Student: Here is the target, a bacterial four helix bundle protein: MANAKQIEFKKRLYRFVLRLIKFIENLKKTQTSRIISDQLLRSGTGILGTYIEGLSSSSKREYTNYFNYSLKSANESKAWVSILKDTGNGDRKEADWILKELEEYSKIFASSILTLKGKK

The starting design is this antibody Fv: VH: EVKLVESGGDLVKPGGSLKLSCAASGFTFSDYYMSWVRQTPDKRLEWVATIDDTGVSTYYPDSVKGRFTISRDNAKNTLYLQMSSLKSEDTAMYYCARGKKPDYYYFLYWGQGTTVTVSS VL: DIELTQSPSSLTVTAGEKVTMSCKSSQSLFNQILEINDLTWYQQKPGQPPKLLIYWASIRESGVPDRFTGSGSGRDFTLTISSVQAEDLAVYYCQNDYSYPLTFGAGTKLELK

A model of the two together, with the target as the first chain:
Amino acid sequence: MANAKQIEFKKRLYRFVLRLIKFIENLKKTQTSRIISDQLLRSGTGILGTYIEGLSSSSKREYTNYFNYSLKSANESKAWVSILKDTGNGDRKEADWILKELEEYSKIFASSILTLKGKK
Amino acid sequence: EVKLVESGGDLVKPGGSLKLSCAASGFTFSDYYMSWVRQTPDKRLEWVATIDDTGVSTYYPDSVKGRFTISRDNAKNTLYLQMSSLKSEDTAMYYCARGKKPDYYYFLYWGQGTTVTVSS
Amino acid sequence: DIELTQSPSSLTVTAGEKVTMSCKSSQSLFNQILEINDLTWYQQKPGQPPKLLIYWASIRESGVPDRFTGSGSGRDFTLTISSVQAEDLAVYYCQNDYSYPLTFGAGTKLELK
Repeated sequence: MANAKQIEFKKRLYRFVLRLIKFIENLKKTQTSRIISDQLLRSGTGILGTYIEGLSSSSKREYTNYFNYSLKSANESKAWVSILKDTGNGDRKEADWILKELEEYSKIFASSILTLKGKK
Repeated sequence: EVKLVESGGDLVKPGGSLKLSCAASGFTFSDYYMSWVRQTPDKRLEWVATIDDTGVSTYYPDSVKGRFTISRDNAKNTLYLQMSSLKSEDTAMYYCARGKKPDYYYFLYWGQGTTVTVSS
Repeated sequence: DIELTQSPSSLTVTAGEKVTMSCKSSQSLFNQILEINDLTWYQQKPGQPPKLLIYWASIRESGVPDRFTGSGSGRDFTLTISSVQAEDLAVYYCQNDYSYPLTFGAGTKLELK
């Protein structure tokens, strides 16, 4: 069974995705917001999806590759949320919360990749 | 040390109003969902309200929806419950509660409670 | 709404005995994405607020003695105390933390002879 820290982080990502969906559902219904939010939904859910896939990895290299995908998805999501925030779309407090969480995920995944490569 | 201290419980008549407060310390209050849970005289536990960390989303059971309003002041580290149209079945010990993690719905920390009595 | 049915409503036992109590849910509490059961157990001693014992159906909170064991999955959950001690006199509640509204069972009262 996965240890408690892995389950806690998976739950954090799961809860993050649910809160992200609520943020997207509350956006103004414009063509621009629809297009950007489709990208954000894919990249945001991708953080959780690739993390879950990585938990099934059979090698250190495969595990590292999935963490790299999760890291890239977190960074992509920051860009989309930043654009929505800077164009005045969506609740600003929620956007700030999402950006803060995404920065933490980027740090967590980057640190995990360094550890897997023997840099820590 | 996490500490939650409720206040504002009183004896009120049916149809009356009352505002409860919960002073929080020992953690970053603005990072956490907060909840009210009550215990009726027959010792049953009932969830009453939850508010997210930004104050944007609130949640209630049907039994109090429309009569109770949960709110928070993150600058004062204080949670509130505004109760109106009080009924005898609202008589209970009211607890302020916080989860183990920021957005968890099971409660690691509880205050000592404040008693609300609704009686003619 | 998820209804939790606890049985028995009360137990009277001798110190050192094994105690088992049940919590049955009207709906499955198993989250297929997280692979956990969102069922929580609390202990409440007289004059105190509830104390978290077990989360995710089977994980003991820090500081909870290992004589307390949570088990079960889906809709059927059990709390077991392997050798009851005097300080275990309390009411035990289960809680749904799967979906709103959050709901509690009515409790099982543990008494010593």

How does it sit on the target?

Tutor: Every structure and binding change here is a computed prediction, not a laboratory measurement. Numbering is sequential along each chain. I call binder residues heavy or light; all others are the target's.

The Fv lies against a charged helical surface. In CDR-H2, heavy Asp53 pairs with Arg19, heavy Thr54 and Val56 meet Glu94, and heavy Ser57 and Tyr59 hydrogen-bond to Lys22. In CDR-H3, heavy Lys101 pairs with Glu8 and heavy Asp103 with Arg15. The light chain covers Ile7, Glu8, Lys10, Lys11 and Tyr14.

Student: Does heavy K101R make the binder less effective?

Tutor: No, it is predicted to be about equally effective. Arginine keeps the lysine's salt bridge to Glu8, though not its packing there, so the positive charge may be what counts. The starting sequence remains the working design.

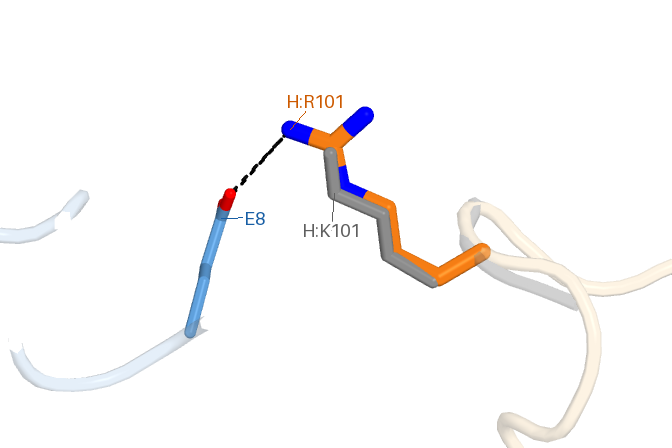
Heavy K101R beside target Glu8, with the old side chain gray, the new one orange and the target's residues blue. Throughout, dashed lines are the polar contacts of just the one model drawn; a bond that most other predictions lack is treated as absent in the text.

Student: Does heavy D53H make a better or a worse binder?

Tutor: A far worse one, by prediction. Heavy Asp53 has a salt bridge to Arg19 and a hydrogen bond to Trp97. With histidine, the binder cannot be placed reliably, so there are no new contacts to read. The ring may fit poorly here, and the mutation is dropped.

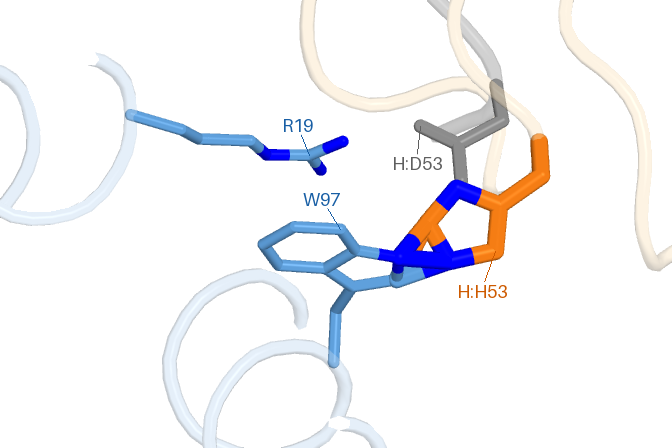
Heavy D53H with target Arg19 and Trp97.

Student: After heavy D53N, does binding go down?

Tutor: No, predicted binding goes up instead. The salt bridge to Arg19 becomes a hydrogen bond, the bond to Trp97 disappears, and heavy Val56 stops resting against Glu94. Those losses don't explain a gain. Possibly a loop facing acidic Glu94 benefits from shedding a negative charge without adding bulk. Heavy Asn53 joins the working design.

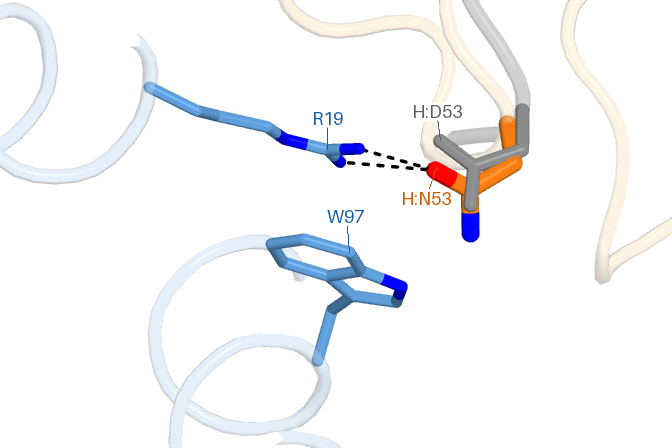
Heavy D53N with target Arg19 and Trp97.

Student: True or false: heavy T54W, heavy S57W and light L34I together would favor binding over the working design.

Tutor: False; they are predicted to disfavor it, and are not kept. Heavy Thr54 hydrogen-bonds to Arg19 and Glu94 and lies against Trp97, whereas tryptophan keeps only the Glu94 bond and leans on Lys93. Heavy Trp57 trades serine's hydrogen bond to Lys22 for packing against Lys22 and Asn26. Light Ile34 makes the same contacts as leucine. This variant alone cannot assign the blame.

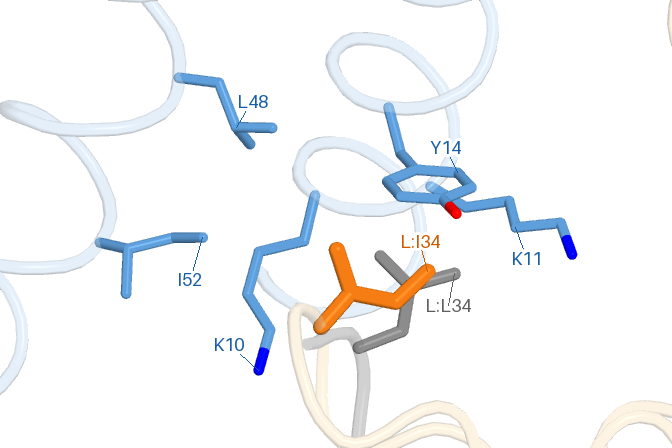
Light L34I with target Lys10, Lys11, Tyr14, Leu48 and Ile52.

Student: Does heavy Y33D render the binder less effective?

Tutor: No, modelled binding is about the same. Heavy Tyr33 only grazes Arg15 and Arg19. Aspartate might seem a natural partner for them, but it merely brushes Arg19 and forms no salt bridge. Tyrosine stays.

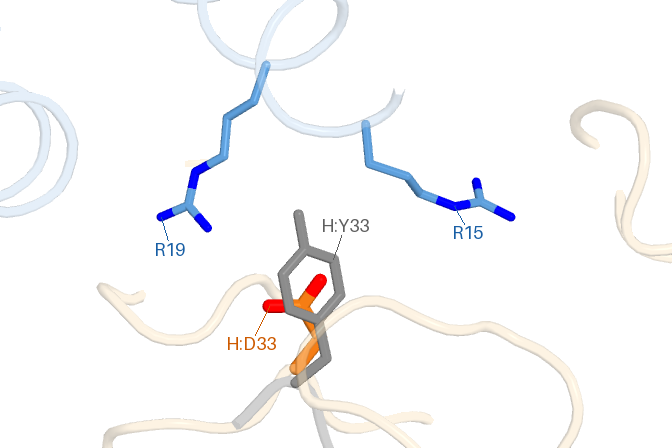
Heavy Y33D with target Arg15 and Arg19.

Student: Is the binder better or worse with heavy Y33W?

Tutor: Neither; the prediction is comparable, and the working design is unchanged. The larger ring still only skims Arg15 and Arg19, which suggests that this position contributes little to the interface.

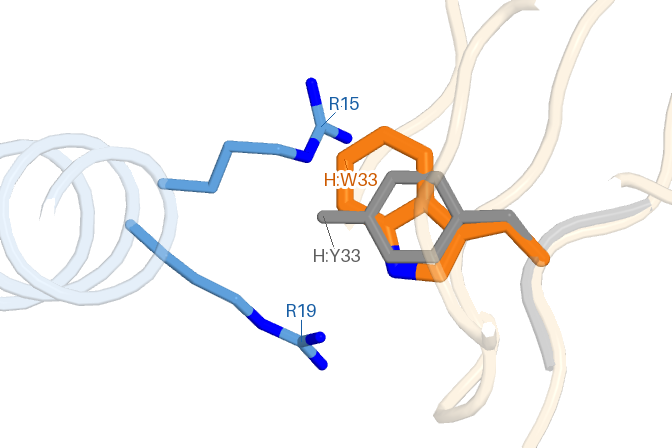
Heavy Y33W with target Arg15 and Arg19.

Student: Does binding fall after heavy V56D?

Tutor: Yes, it is predicted to fall. In the working design, heavy Val56 rests against Asp91. Aspartate puts a negative charge near both Asp91 and Glu94, and neighbouring heavy Thr54 loses its hold on Arg19 and Trp97. Repulsion probably unsettles the loop, and valine is retained.

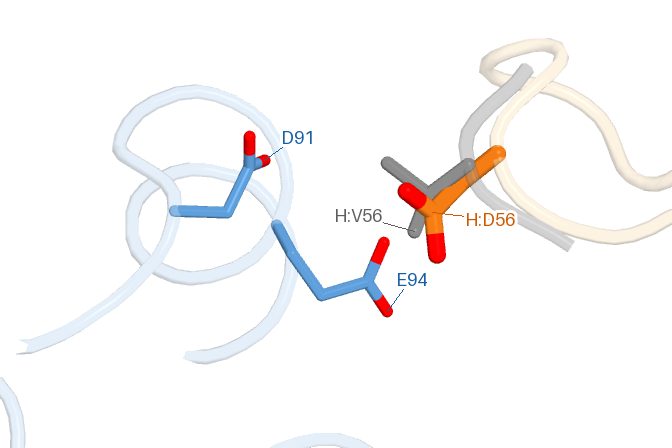
Heavy V56D with target Asp91 and Glu94.

Student: True or false: combining heavy N53D, heavy T54W and light L34I would favor binding.

Tutor: False; computed binding is weaker. Heavy Asp53 regains its salt bridge to Arg19, while heavy Asp52 loses its own. Heavy Trp54 again gives up Arg19 and Trp97 for Lys93, and light Ile34 preserves leucine's contacts. Heavy Pro102 gains some packing, evidently not enough. Undoing the helpful asparagine probably contributes, but the mutations aren't separated here. None is carried forward.

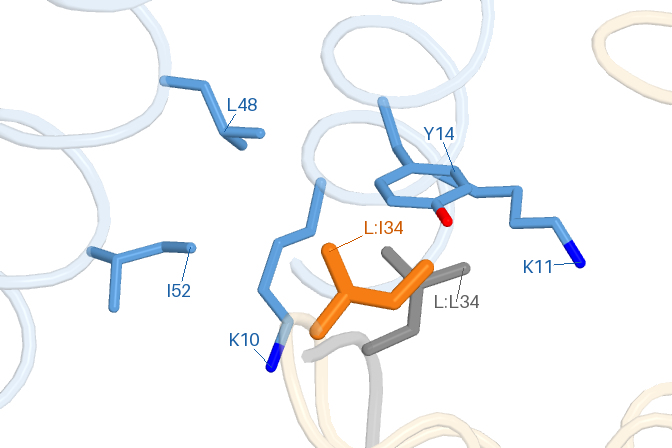
Light L34I with target Lys10, Lys11, Tyr14, Leu48 and Ile52.

Student: Does heavy S57W alone make the binder less effective?

Tutor: No, more effective, according to the prediction. Serine offers a hydrogen bond to Lys22. Tryptophan spreads over Lys22 and Asn26 and hydrogen-bonds to Glu94, while heavy Tyr59 gains packing against Lys22. The indole seems well suited, since its face can cover lysine's hydrocarbon stem while its NH donates to a carboxylate. The working design now carries heavy Asn53 and Trp57.

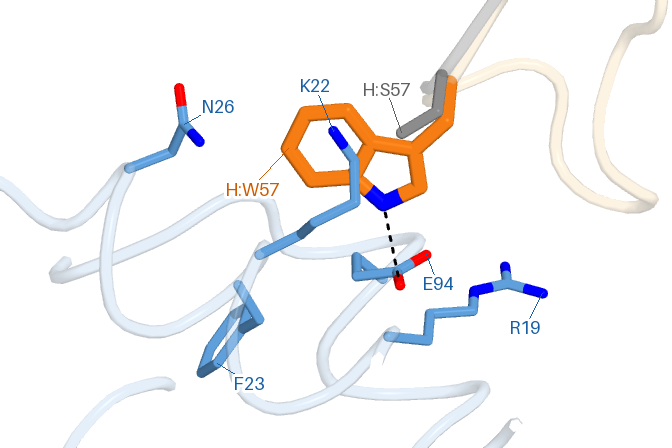
Heavy S57W with target Arg19, Lys22, Phe23, Asn26 and Glu94.

Student: Does adding heavy T54W give a better or a worse binder?

Tutor: A far worse one in the prediction, so threonine stays. Heavy Thr54 hydrogen-bonds to Arg19 and sits against Trp97; with tryptophan, no trustworthy arrangement of the complex emerges. This isolates the mutation as harmful, perhaps through its bulk, and makes it a suspect in both earlier combinations.

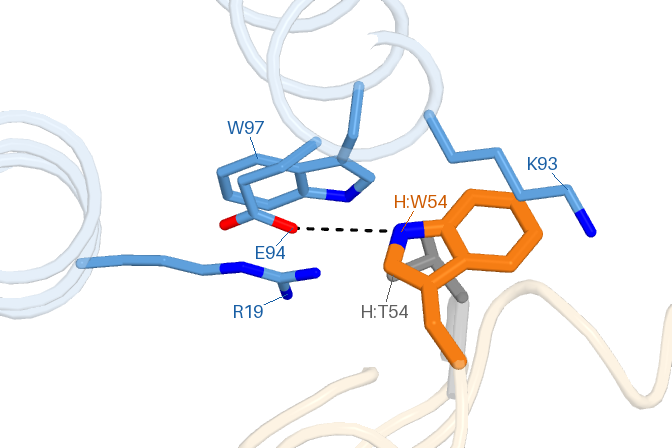
Heavy T54W with target Arg19, Lys93, Glu94 and Trp97.

Student: After heavy Y33W, heavy D52T and light L34I, does binding go down?

Tutor: No, it is expected to go up, and all three enter the working design. Heavy Asp52 has a salt bridge to Arg19 but also lies near the like charge of Glu94. Threonine gives up both and hardly reaches Arg19. Heavy Trp33 remains peripheral. Light Ile34 still packs against Lys11 and Tyr14, and meets Lys10 through a backbone hydrogen bond in place of packing. Relief of repulsion is a plausible reason, but no single mutation can take the credit.

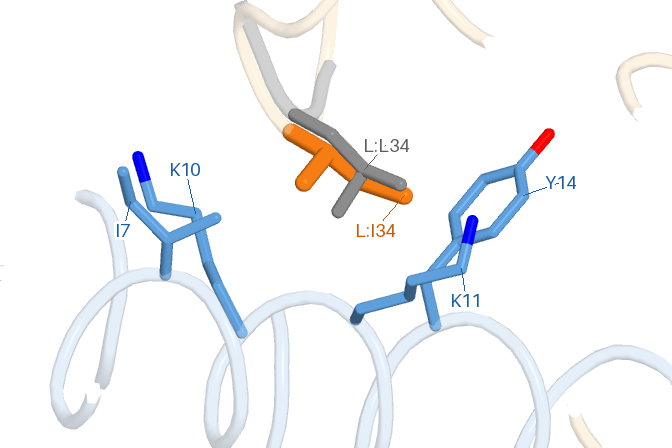
Light L34I with target Ile7, Lys10, Lys11 and Tyr14.

Student: True or false: on this new working design, heavy T54W would favor binding.

Tutor: False; it is predicted to disfavor binding strongly. Here threonine hydrogen-bonds to Arg19 and Glu94 and nestles against Lys93 and Trp97. Tryptophan retains only the Lys93 contact, and its neighbours suffer too: heavy Val56 loses Lys93 and heavy Trp57 loses Glu94. The large ring appears to disturb how the loop sits, and it is not kept.

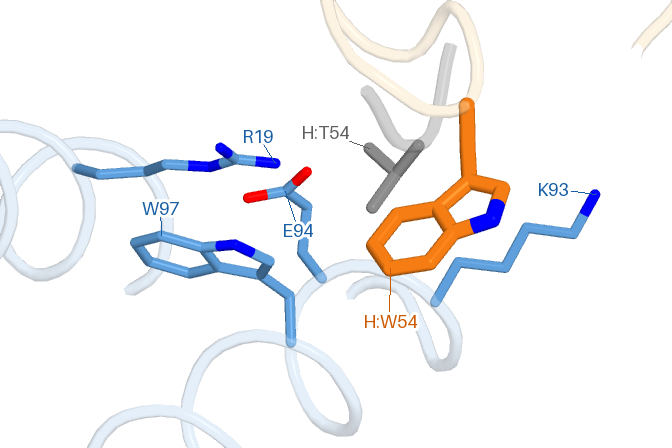
Heavy T54W with target Arg19, Lys93, Glu94 and Trp97.

Student: Do heavy T54F, light N31K and light I36T together make the binder less effective?

Tutor: Yes, far less effective by prediction, and the variant is discarded. Beforehand, light Asn31 only brushes Tyr14, and light Ile36 only brushes Ile7 and Lys11, while heavy Thr54 is closely engaged. The new complex is too uncertain to interpret. Another aromatic ring at heavy position 54 fits the earlier pattern, but the light mutations may also contribute.

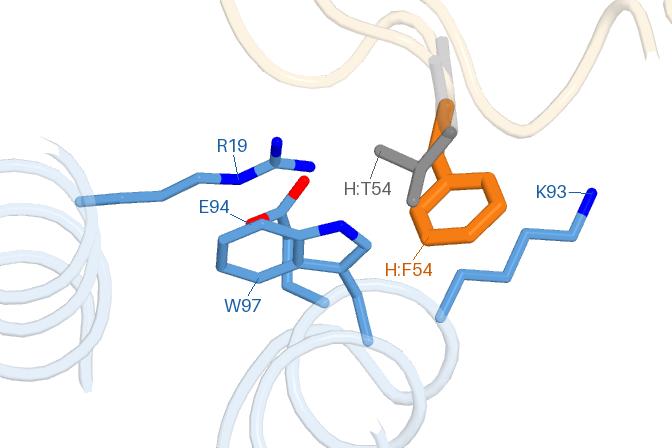
Heavy T54F with target Arg19, Lys93, Glu94 and Trp97.

Student: Does the reversion heavy W33Y make a better or a worse binder?

Tutor: Neither; computed binding stays comparable. Tyrosine hydrogen-bonds to Arg19, which tryptophan only grazes, and heavy Thr52 gains packing there, without a clear benefit. The earlier gain therefore probably comes from heavy D52T, light L34I or both. The working design keeps heavy Trp33.

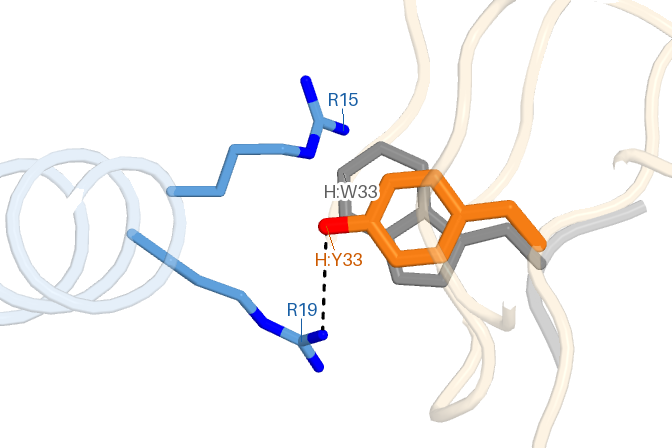
Heavy W33Y with target Arg15 and Arg19.

Student: Does binding drop after heavy N53H?

Tutor: Yes, predicted binding drops sharply. Heavy Asn53 hydrogen-bonds to Arg19, while histidine again leaves the binder without a dependable placement. Removing the negative charge is apparently not sufficient here; size or shape seems to matter too. Asparagine stays.

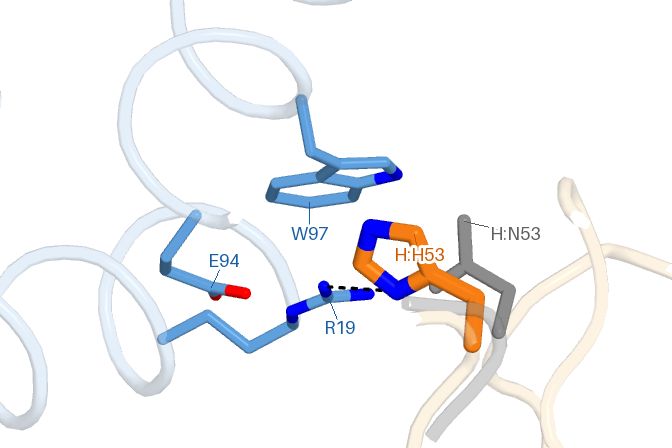
Heavy N53H with target Arg19, Glu94 and Trp97.

Student: True or false: relative to the working design, heavy V56P would favor binding.

Tutor: False; modelled binding is far weaker. Heavy Val56 lies against Asp91, Lys93 and Glu94, while proline reaches only Asp91. Proline also restricts the backbone and lacks an amide hydrogen, which may reshape the loop. New light chain packing against Lys11 does not make up for it, and valine stays.

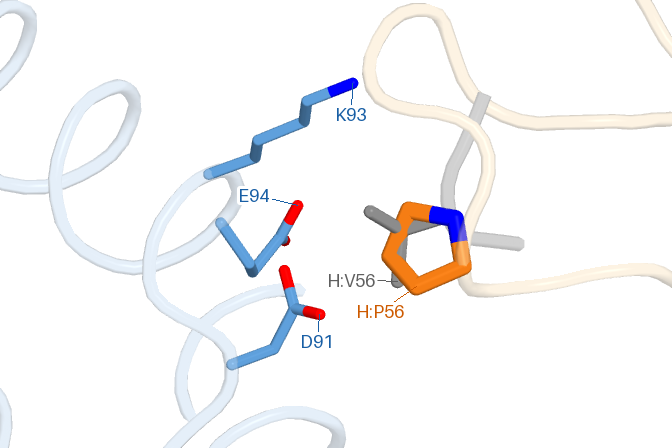
Heavy V56P with target Asp91, Lys93 and Glu94.

Student: Which design is best overall?

Tutor: The one carrying heavy Y33W, D52T, D53N and S57W with light L34I. It is predicted to bind far better than the start, with a confidently modelled interface. Its sequence is: VH: EVKLVESGGDLVKPGGSLKLSCAASGFTFSDYWMSWVRQTPDKRLEWVATITNTGVWTYYPDSVKGRFTISRDNAKNTLYLQMSSLKSEDTAMYYCARGKKPDYYYFLYWGQGTTVTVSS VL: DIELTQSPSSLTVTAGEKVTMSCKSSQSLFNQIIEINDLTWYQQKPGQPPKLLIYWASIRESGVPDRFTGSGSGRDFTLTISSVQAEDLAVYYCQNDYSYPLTFGAGTKLELK

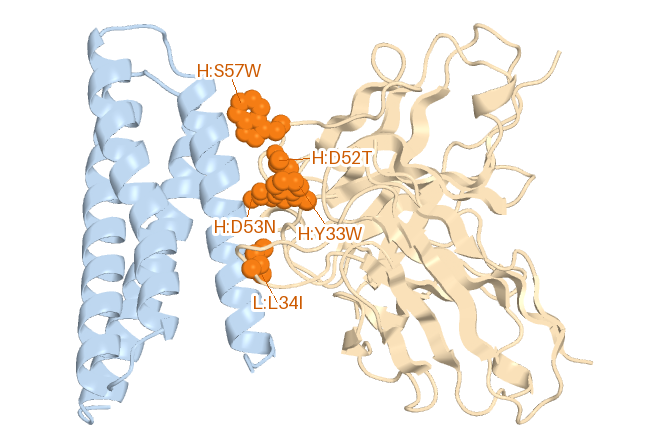
The whole final complex, with the target pale blue, the binder pale orange and the side chains that differ from the start as orange spheres.

Student: What does this target want from a binder?

Tutor: The predictions favor an uncharged stretch of CDR-H2 fitted closely to Arg19 and the patch of Asp91, Lys93, Glu94 and Trp97. That means compact hydrogen-bonding side chains at heavy Asn53 and Thr54, a small hydrophobic one at heavy Val56, and aromatic bulk further along, where heavy Trp57 and Tyr59 cover Lys22. Heavy position 33 tolerates quite different residues.

Elsewhere the modelled interface relies on complementary charges: heavy Lys101 with Glu8, heavy Asp103 with Arg15, light Glu35 with Lys10 and light Asp38 with Lys11. Around them, heavy Tyr104 covers Lys11, heavy Tyr105 covers Arg15, light Ile33 and Ile34 meet Tyr14, and light Trp56 lies over Ile7 and Glu8. Most of these are never varied, so their importance is inferred from contacts alone.

The predictions disfavor histidine at heavy 53, large aromatic rings at heavy 54, and aspartate or proline at heavy 56. They also caution against prizing a salt bridge to Arg19: with Glu94 so near, a compact neutral partner appears to serve better than an acid.